A binder for this isochorismatase family protein from Clostridia has to grip a surface built mostly of loops, where exposed glycine backbone, nonpolar side chains and acidic groups lie close together. Covering the nonpolar parts releases water, but burying a polar group without a partner has a cost. The binder here is a nanobody of 113 residues.

Target sequence: MKLLVIDMQKGLAIDELYDFDGFMKKVVRLINKARKNNVEVIYFQHDAGAGTGLSAGDEAFEIADRVAPKESEKVYVKTINSCFGNADFVGYLKRSGEKELMIVGLQTDFCIDATIKSAFEKGYKVFVPSGANTTFDNPLLSADKACKYFSEWIWQGSFADCVSFAAALKLLEHN

Starting nanobody: DVQLVESGGGLVQPGGSLRLSCAASESYLILGEMAWYRQGPGEQRELVAVINWLGGLFYADSVKGRFTISRDNAKNMVYLLMSNLRPEDTAVYYCNRLNKEPWGQGTQVTVSS

Modelled complex:
């Protein structure tokens, strides 16, 4: 199994996120559990393009200190919502022979959703820990409703195994 | 606290164009989602447009195809480019972080002959 930590960047990992404190604690615990059990942790940064405020060289682009990668851990940059838009990541994942992914990070309705669906279509088994992805309010849905809509209505049974947080920790122990 | 200052309003003829500006007073780190609202005479404040960094764009049906929201990191600014303006676009325009206090004073746009 590999743990994908998506877009945990300073400009996105802010306290306006639904259940920010709970979300951050869960992501930190999953990263720590993965490291202790030799599950590879792979990071992604979204680059929205120069002049957007979320691009290489911007403070908002940097990964949040609370979830900072270790020097030995891979960090990929992506320019589309799906992590599978990075060819180096796709090539690495294929060469590794790994078929199981655990996906955490930001945002539920953008890069998380795009990455889950891309992984499913490429034949990976996807695990999504409860409370380990979140988003902001949007004009159509409050953030809590958006999180429930994607996990309970869209992903579960069709694209991913949406597991409890306790089950996610146990999955990381089995390596 | 982020303070947001709207500017660029004015009097314009129907069919004209105008660019509104929203200056942020603090670090861009707290501006992940930005919106424009407007309030016409005797009306409730309504959402006009939203932008985020991940490709999230929203436009009210009344302004689709005529208005464009954008962001400039180098200037710490959010813009609303309004084209093909109509008298019904007459309102005070506000920028905001998706309906969060506090609100700025706004900038008046008046579309008339």
């Amino acid at each position: 199994m590999k743990l994908l930590v998506i877009d945990m960047q300073k400009g996105l990992a802010i306290d306006e996120l639904y259940d920010f404190d709970g979300f951050m604690k869960k992501v930190v615990r999953l990263i720590n559990k993965a490291r202790k059990n030799n599950v590879e942790v792979i990071y992604f940064q979204h680059d929205a393009g120069a002049g957007t405020g979320l691009s290489a060289g911007d403070e908002a682009f940097e990964i949040a200190d609370r979830v900072a990668p270790k020097e030995s851990e891979k960090v990929y940059v992506k320019t589309i919502n799906s992590c599978f838009g990075n060819a180096d990541f796709v090539g690495y994942l294929k060469r590794s022979g790994e078929k199981e992914l655990m996906i955490v990070g930001l945002q539920t309705d953008f890069c998380i959703d795009a990455t889950i669906k891309s992984a499913f279509e490429k034949g990976y088994k996807v695990f999504v820990p409860s409370g380990a992805n979140t988003t902001f309010d949007n004009p159509l849905l409050s953030a809590d409703k958006a999180c429930k809509y994607f996990s309970e209505w869209i992903w579960q049974g069709s694209f991913a195994d949406c597991v409890s947080f306790a089950a996610a920790l146990k999955l990381l122990e089995h390596n | 606290d982020v303070q947001l200052v709207e500017s660029g309003g004015g009097l314009v003829q129907p069919g004209g164009s105008l660019r509104l500006s929203c200056a942020a007073s603090e670090s861009y780190l707290i501006l992940g989602e930005m919106a424009w609202y407007r309030q016409g005479p005797g009306e409730q404040r309504e959402l006009v447009a939203v932008i985020n960094w991940l490709g999230g764009l929203f436009y009210a049906d009344s302004v689709k195809g005529r208005f464009t929201i954008s962001r400039d990191n180098a200037k710490n600014m959010v813009y609303l480019l309004m084209s093909n303006l109509r008298p019904e676009d007459t309102a005070v325009y506000y920028c905001n972080r998706l309906n969060k206090e506090p609100w700025g004073q706004g900038t008046q746009v008046t579309v008339s002959s």

All structures and outcomes below are computed from predicted complexes, and none is measured in an assay. Numbering runs sequentially along each chain, with no antibody scheme.

At the start, the binder's CDR2 supplies much of the contact. Its W53 lies against target G11, L12 and T52 to L54, while its own L54 sits among target H46, Q107, F110 and C111 and makes a backbone hydrogen bond to target N81. Binder L47, V50 and F58 gather around target P139, binder N73 hydrogen-bonds to the backbone of target G51, and binder R97 forms a salt bridge with target E16. Each trial makes swaps in the binder and is compared with the working design, the best so far. Swaps carry forward only when they improve on it.

Trial 1 combines E33L, L54I and L98V, and the variant is predicted to perform far worse than the working design. It has no reliable docked structure. Binder E33 and L98 were only grazing the target, whereas binder L54 was well seated. Isoleucine branches closer to the backbone and may fit that seat poorly, though any of the swaps could be responsible.

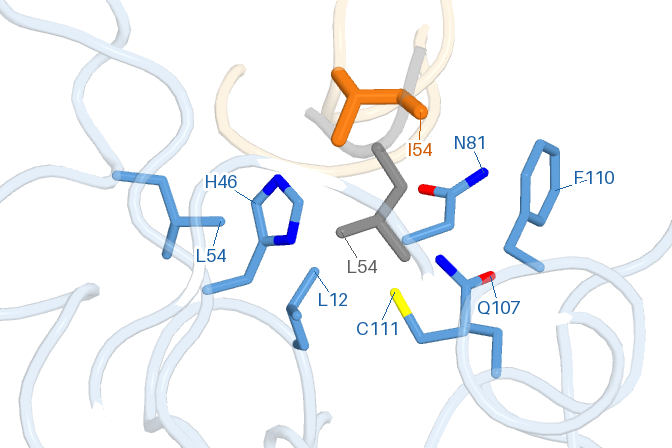
L54I beside target H46, N81, Q107, F110 and C111, with the old side chain gray, the new one orange and target residues blue. The close-ups each come from a single predicted structure, whose polar contacts are dashed; the text follows the consensus of the predictions, so the two can differ.

Trial 2 looks at N52L in CDR2, and the predicted call is much weaker binding. The model cannot place this variant with confidence. The asparagine only brushed target F110, so its contacts do not explain the loss. Its amide may help shape the loop in a way leucine cannot.

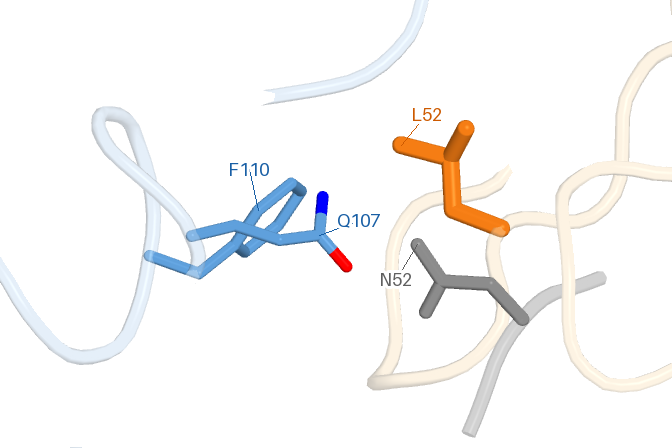
N52L with target Q107 and F110.

Trial 3 is L54T, and its computed effect on binding is unfavorable. Threonine just skims target N81 and F110, giving up the leucine's close contacts and backbone hydrogen bond. The binder shifts, and its W53 trades target G11 for H46. A short, polar side chain probably fills this space too poorly.

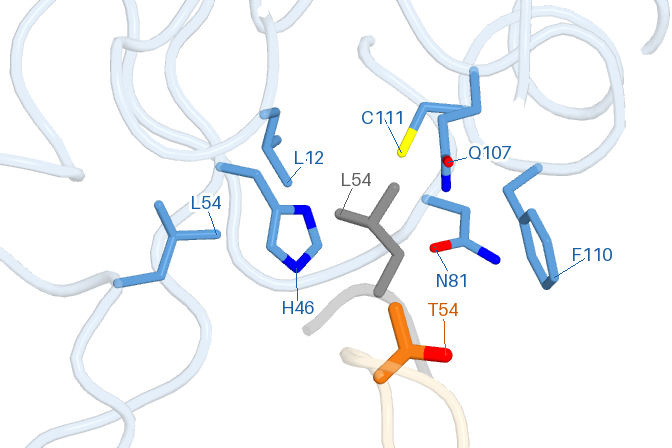
L54T among target H46, N81, Q107, F110 and C111.

In trial 4, it would seem that F58Y leaves predicted affinity lower. Both CDR2 rings rest on target P139, so the contacts show no cause. One possibility is that the added hydroxyl loses its water without finding a partner.

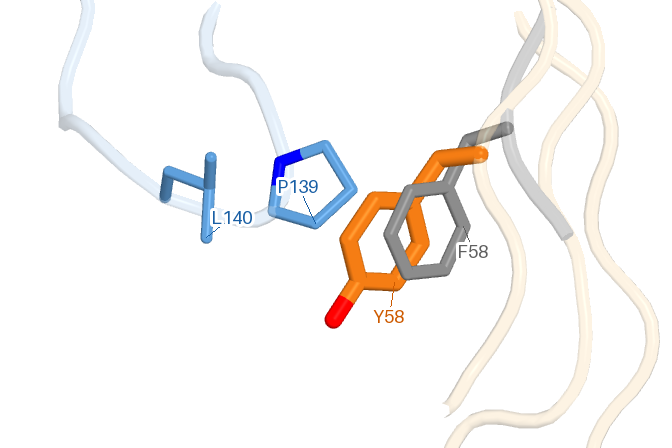
F58Y next to target P139 and L140.

With Y28F and F58D, trial 5 gives a far worse predicted binder than the working design, and no dependable complex emerges. Y28 in CDR1 had only slight contact with target T52 and G53. Replacing the ring on target P139 with a carboxylate seems the harsher change, but the swaps are not tested separately.

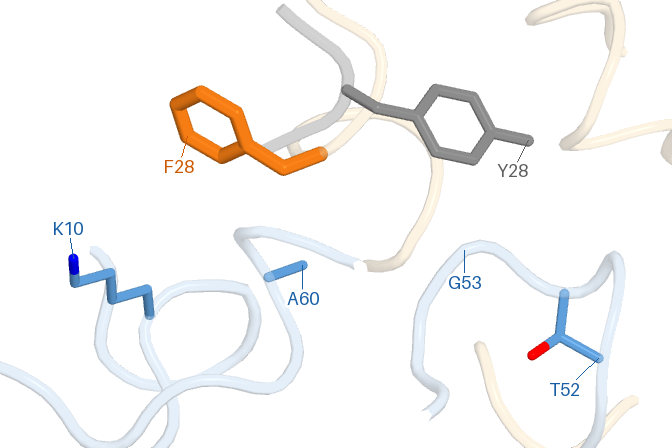
Y28F near target K10, T52, G53 and A60.

Consider trial 6, L54N with G56S, which tends to worsen binding in the model. Both new CDR2 side chains meet target F110, but the asparagine keeps none of the leucine's other contacts. The binder moves and its W53 leaves target G11. Any benefit from serine apparently fails to offset these losses.

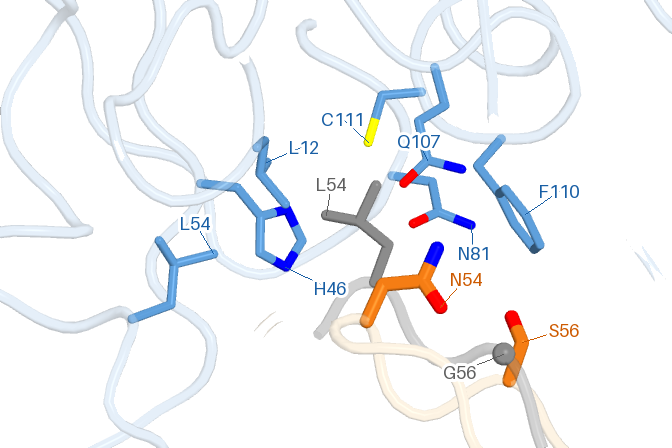
L54N and G56S with target H46, N81, Q107 and F110.

Trial 7 pairs L29Y with L54T and is predicted to perform worse than the working design. The CDR1 tyrosine reaches the edge of target E16, where leucine had no steady contact, and the threonine again only skims target N81 and F110. The shifted binder makes new contacts, including a backbone hydrogen bond from its A74 to target G51, but these do not appear to make up for losing L54.

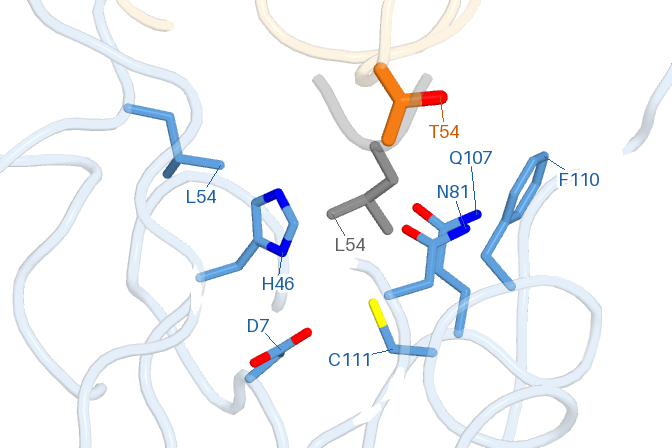
L54T with target D7, H46, N81, Q107 and F110.

Trial 8 looks at Y28T with G55A, and the prediction is reduced binding. Binder position 28 loses its light touch on target T52 and G53, and position 55 its light touch on target F110. The backbone hydrogen bond from binder L54 to target N81 also goes. Glycine may permit a CDR2 turn that alanine strains, though this pair cannot establish that.

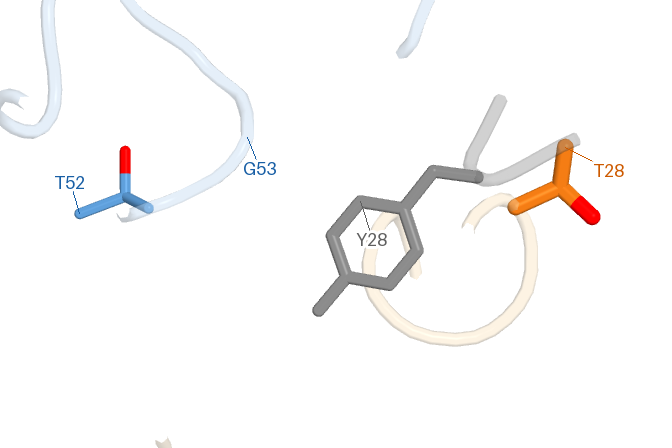
Y28T beside target T52 and G53.

For trial 9, G32A, F58R and R97E, the computed effect is strongly unfavorable. No trustworthy binding pose is found. Glutamate at binder position 97 would face like charge at target E16, and arginine replaces the ring on target P139. Either could do harm, leaving the role of alanine in CDR1 unknown.

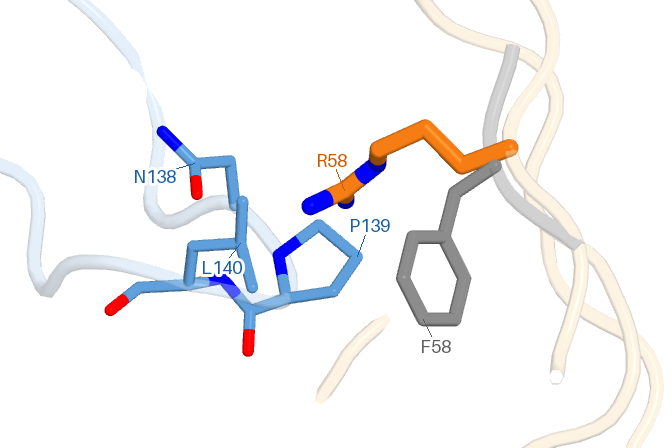
F58R near target N138, P139 and L140, with the variant laid onto the earlier design's pose.

In trial 10, G56N with L98F appears to leave predicted affinity higher, and both swaps enter the working design. In CDR3, leucine only grazed target D137, but phenylalanine lies against target I14, E16 and F136. The asparagine makes fuller contact with target F110 than glycine did. The binder shifts, costing its L54 the contacts with target Q107 and C111 and the bond to N81. The new burial plausibly outweighs this, although the credit is shared.

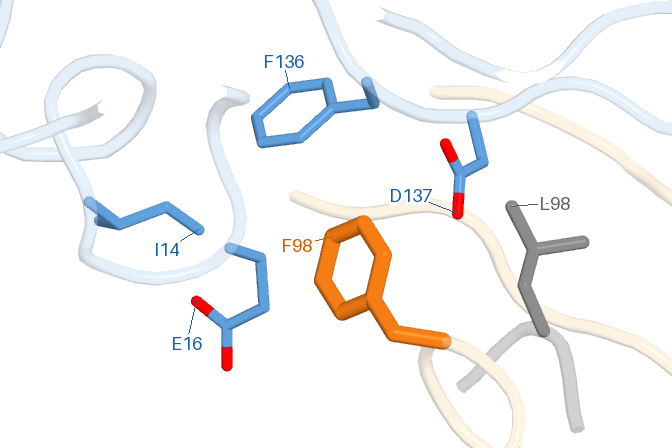
L98F with target I14, E16, F136 and D137.

Trial 11, I30V with F58N, yields a far worse predicted binder, with no convincing placement on the target. Binder I30 had no steady contact, while F58 was by now covering both target P139 and L140. A small amide is probably poor cover for that nonpolar pair, though the CDR1 swap may contribute.

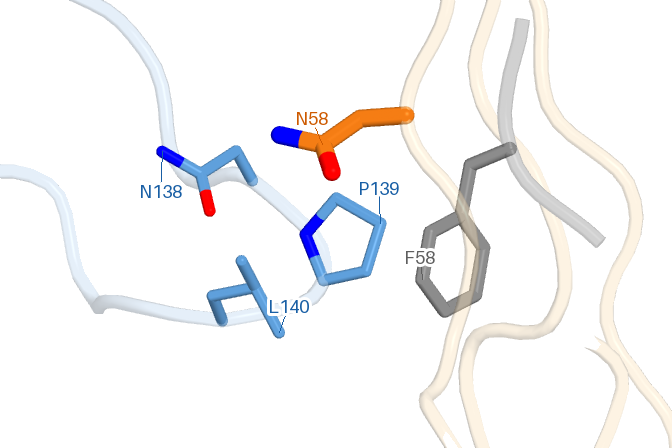
F58N beside target N138, P139 and L140.

Consider L31F, V50D and F98A in trial 12, which together worsen modelled binding. The CDR1 phenylalanine keeps leucine's contacts with target G53 and L54 and adds G11. However, aspartate puts a charge against target P139, alanine abandons target I14, E16 and F136, and binder K100 loses a salt bridge to target E16. These losses could mask a useful swap at position 31.

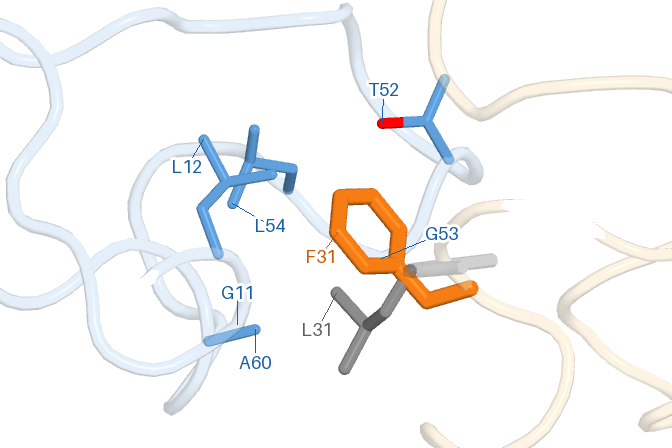
L31F among target G11, L12, T52, G53, L54 and A60.

Trial 13 makes G32V alone, is predicted to perform better than the working design, and replaces it. Glycine had no steady contact, whereas valine reaches from CDR1 to target F136. Binder L31 also gains target G11, and binder K100 settles against target E16. The valine likely fills a gap beside the aromatic ring and may stiffen the loop.

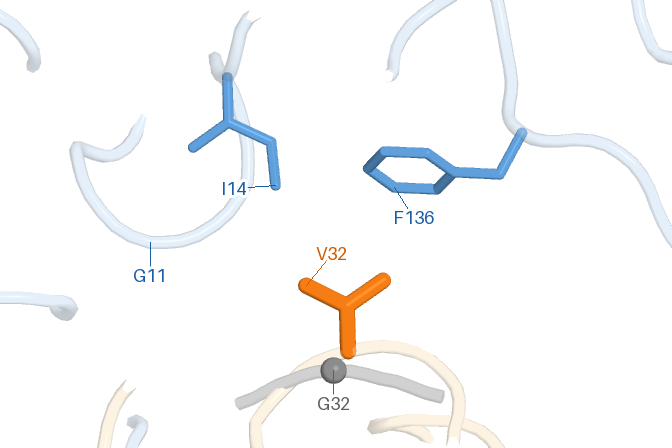
G32V with target G11, I14 and F136.

Trial 14 looks at L31P, L54H and R97K, and the predicted call is weaker binding. Proline keeps target G11 but loses G53 and L54, and histidine keeps target F110 but loses H46. Lysine preserves the salt bridge to target E16. As the binder shifts, its I30 meets target T52 and its V32 leaves target F136. Lost nonpolar contact is the likeliest explanation.

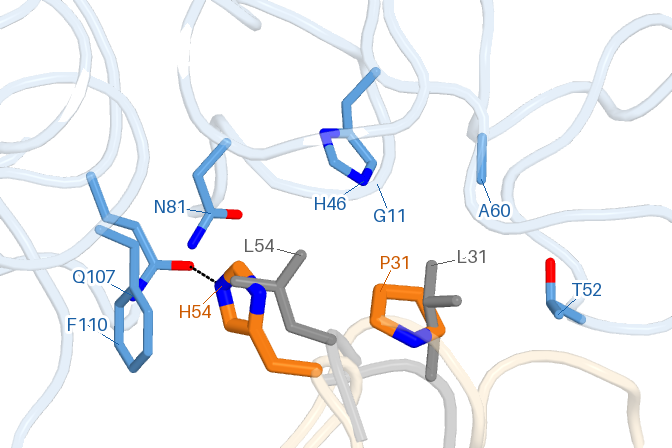
L31P and L54H with target G11, H46, T52, A60 and F110.

Trial 15 brings L29A, I30F and M34V to CDR1, with a favorable computed effect, and all three carry forward. Where isoleucine had no steady contact, phenylalanine nestles among target G11, L12, G53, L54 and A60. The alanine brushes target T52, and position 34 stays off the interface. Binder L31 loses target G53, binder N73 loses a hydrogen bond to the backbone of target T52, and binder R97 loses its salt bridge. The ring is the probable source of the gain, since glycines let it approach the backbone closely, but no variant isolates it.

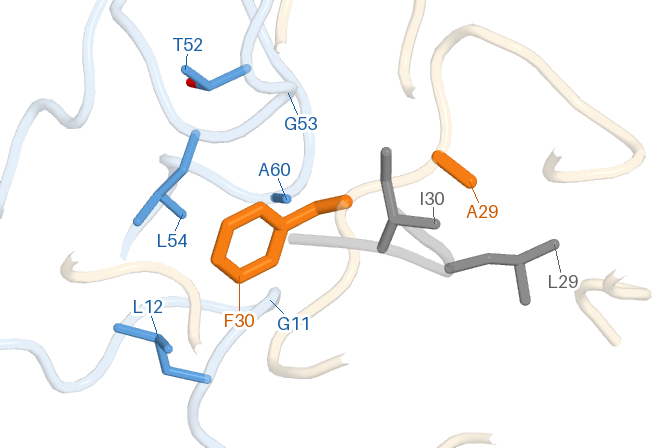
I30F and L29A with target G11, L12, G53, L54 and A60, the old binder laid onto the new pose.

In trial 16, Y28L, F58L and F98R would seem to leave predicted affinity far lower. Binder position 28 loses a faint contact with target G53, while leucine at 58 still meets target P139 and L140. Arginine forms a salt bridge with target E16 and keeps F136 but loses I14. The contacts explain so large a drop only partly, suggesting that the size and flatness of the lost rings matter.

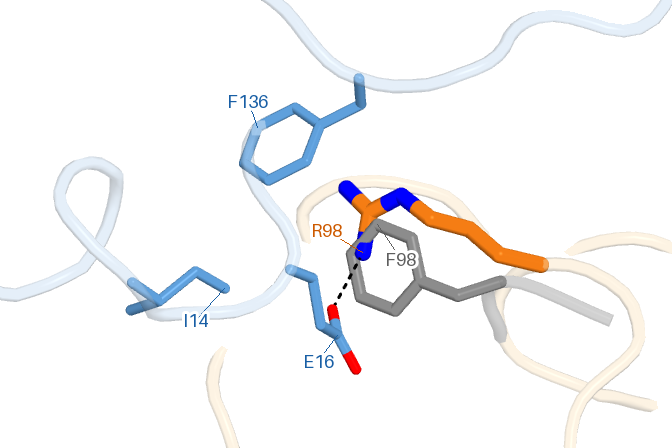
F98R beside target I14, E16 and F136.

With L54A, trial 17 gives a worse predicted binder than the working design. The leucine was still resting on target F110, and alanine makes no steady contact. Even this reduced role seems to need a longer side chain.

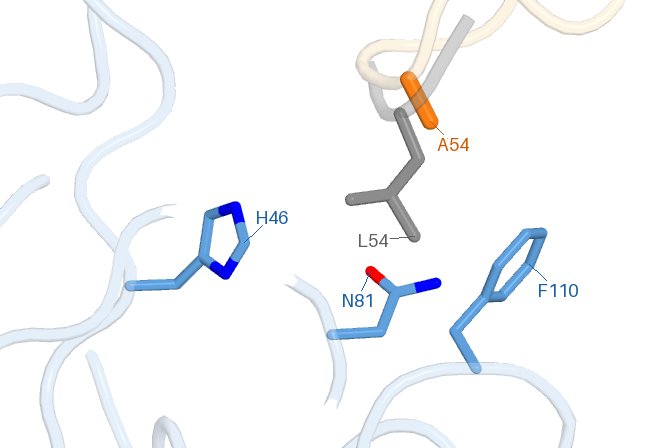
L54A with target H46, N81 and F110.

The best design overall is that of trial 15, carrying L29A, I30F, G32V, M34V, G56N and L98F. It is predicted to bind far better than the starting nanobody, and its interface is modelled with confidence.

Final nanobody: DVQLVESGGGLVQPGGSLRLSCAASESYAFLVEVAWYRQGPGEQRELVAVINWLGNLFYADSVKGRFTISRDNAKNMVYLLMSNLRPEDTAVYYCNRFNKEPWGQGTQVTVSS

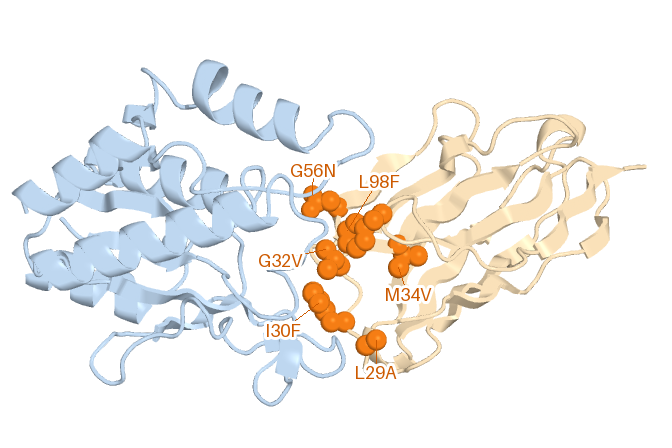
The whole final complex, with the target pale blue, the binder pale orange and side chains that differ from the start as orange spheres.

For this target, the predictions favor broad nonpolar coverage from all three CDRs. Phenylalanine suits binder position 30, against the glycine-rich surface around target L12 and L54, and position 98, across target I14, E16 and F136. Both arrive alongside other swaps, so the evidence is firmer for valine at binder position 32, next to target F136.

In CDR2, the predictions favor keeping N52, and leucine at 54 with N56 beside it on target F110. Binder W53, never varied, contacts target L12, H46, A48 and L54 and hydrogen-bonds to Q107. Target P139 and L140 appear to prefer plain phenylalanine at binder position 58, with binder L47 and V50 also enclosing the proline. Binder K100 supplies a positive partner for target E16.

The changes the predictions discourage are shorter or polar side chains at binder position 54, polar or charged groups against target P139, and giving up the ring at binder position 98, even for a salt bridge.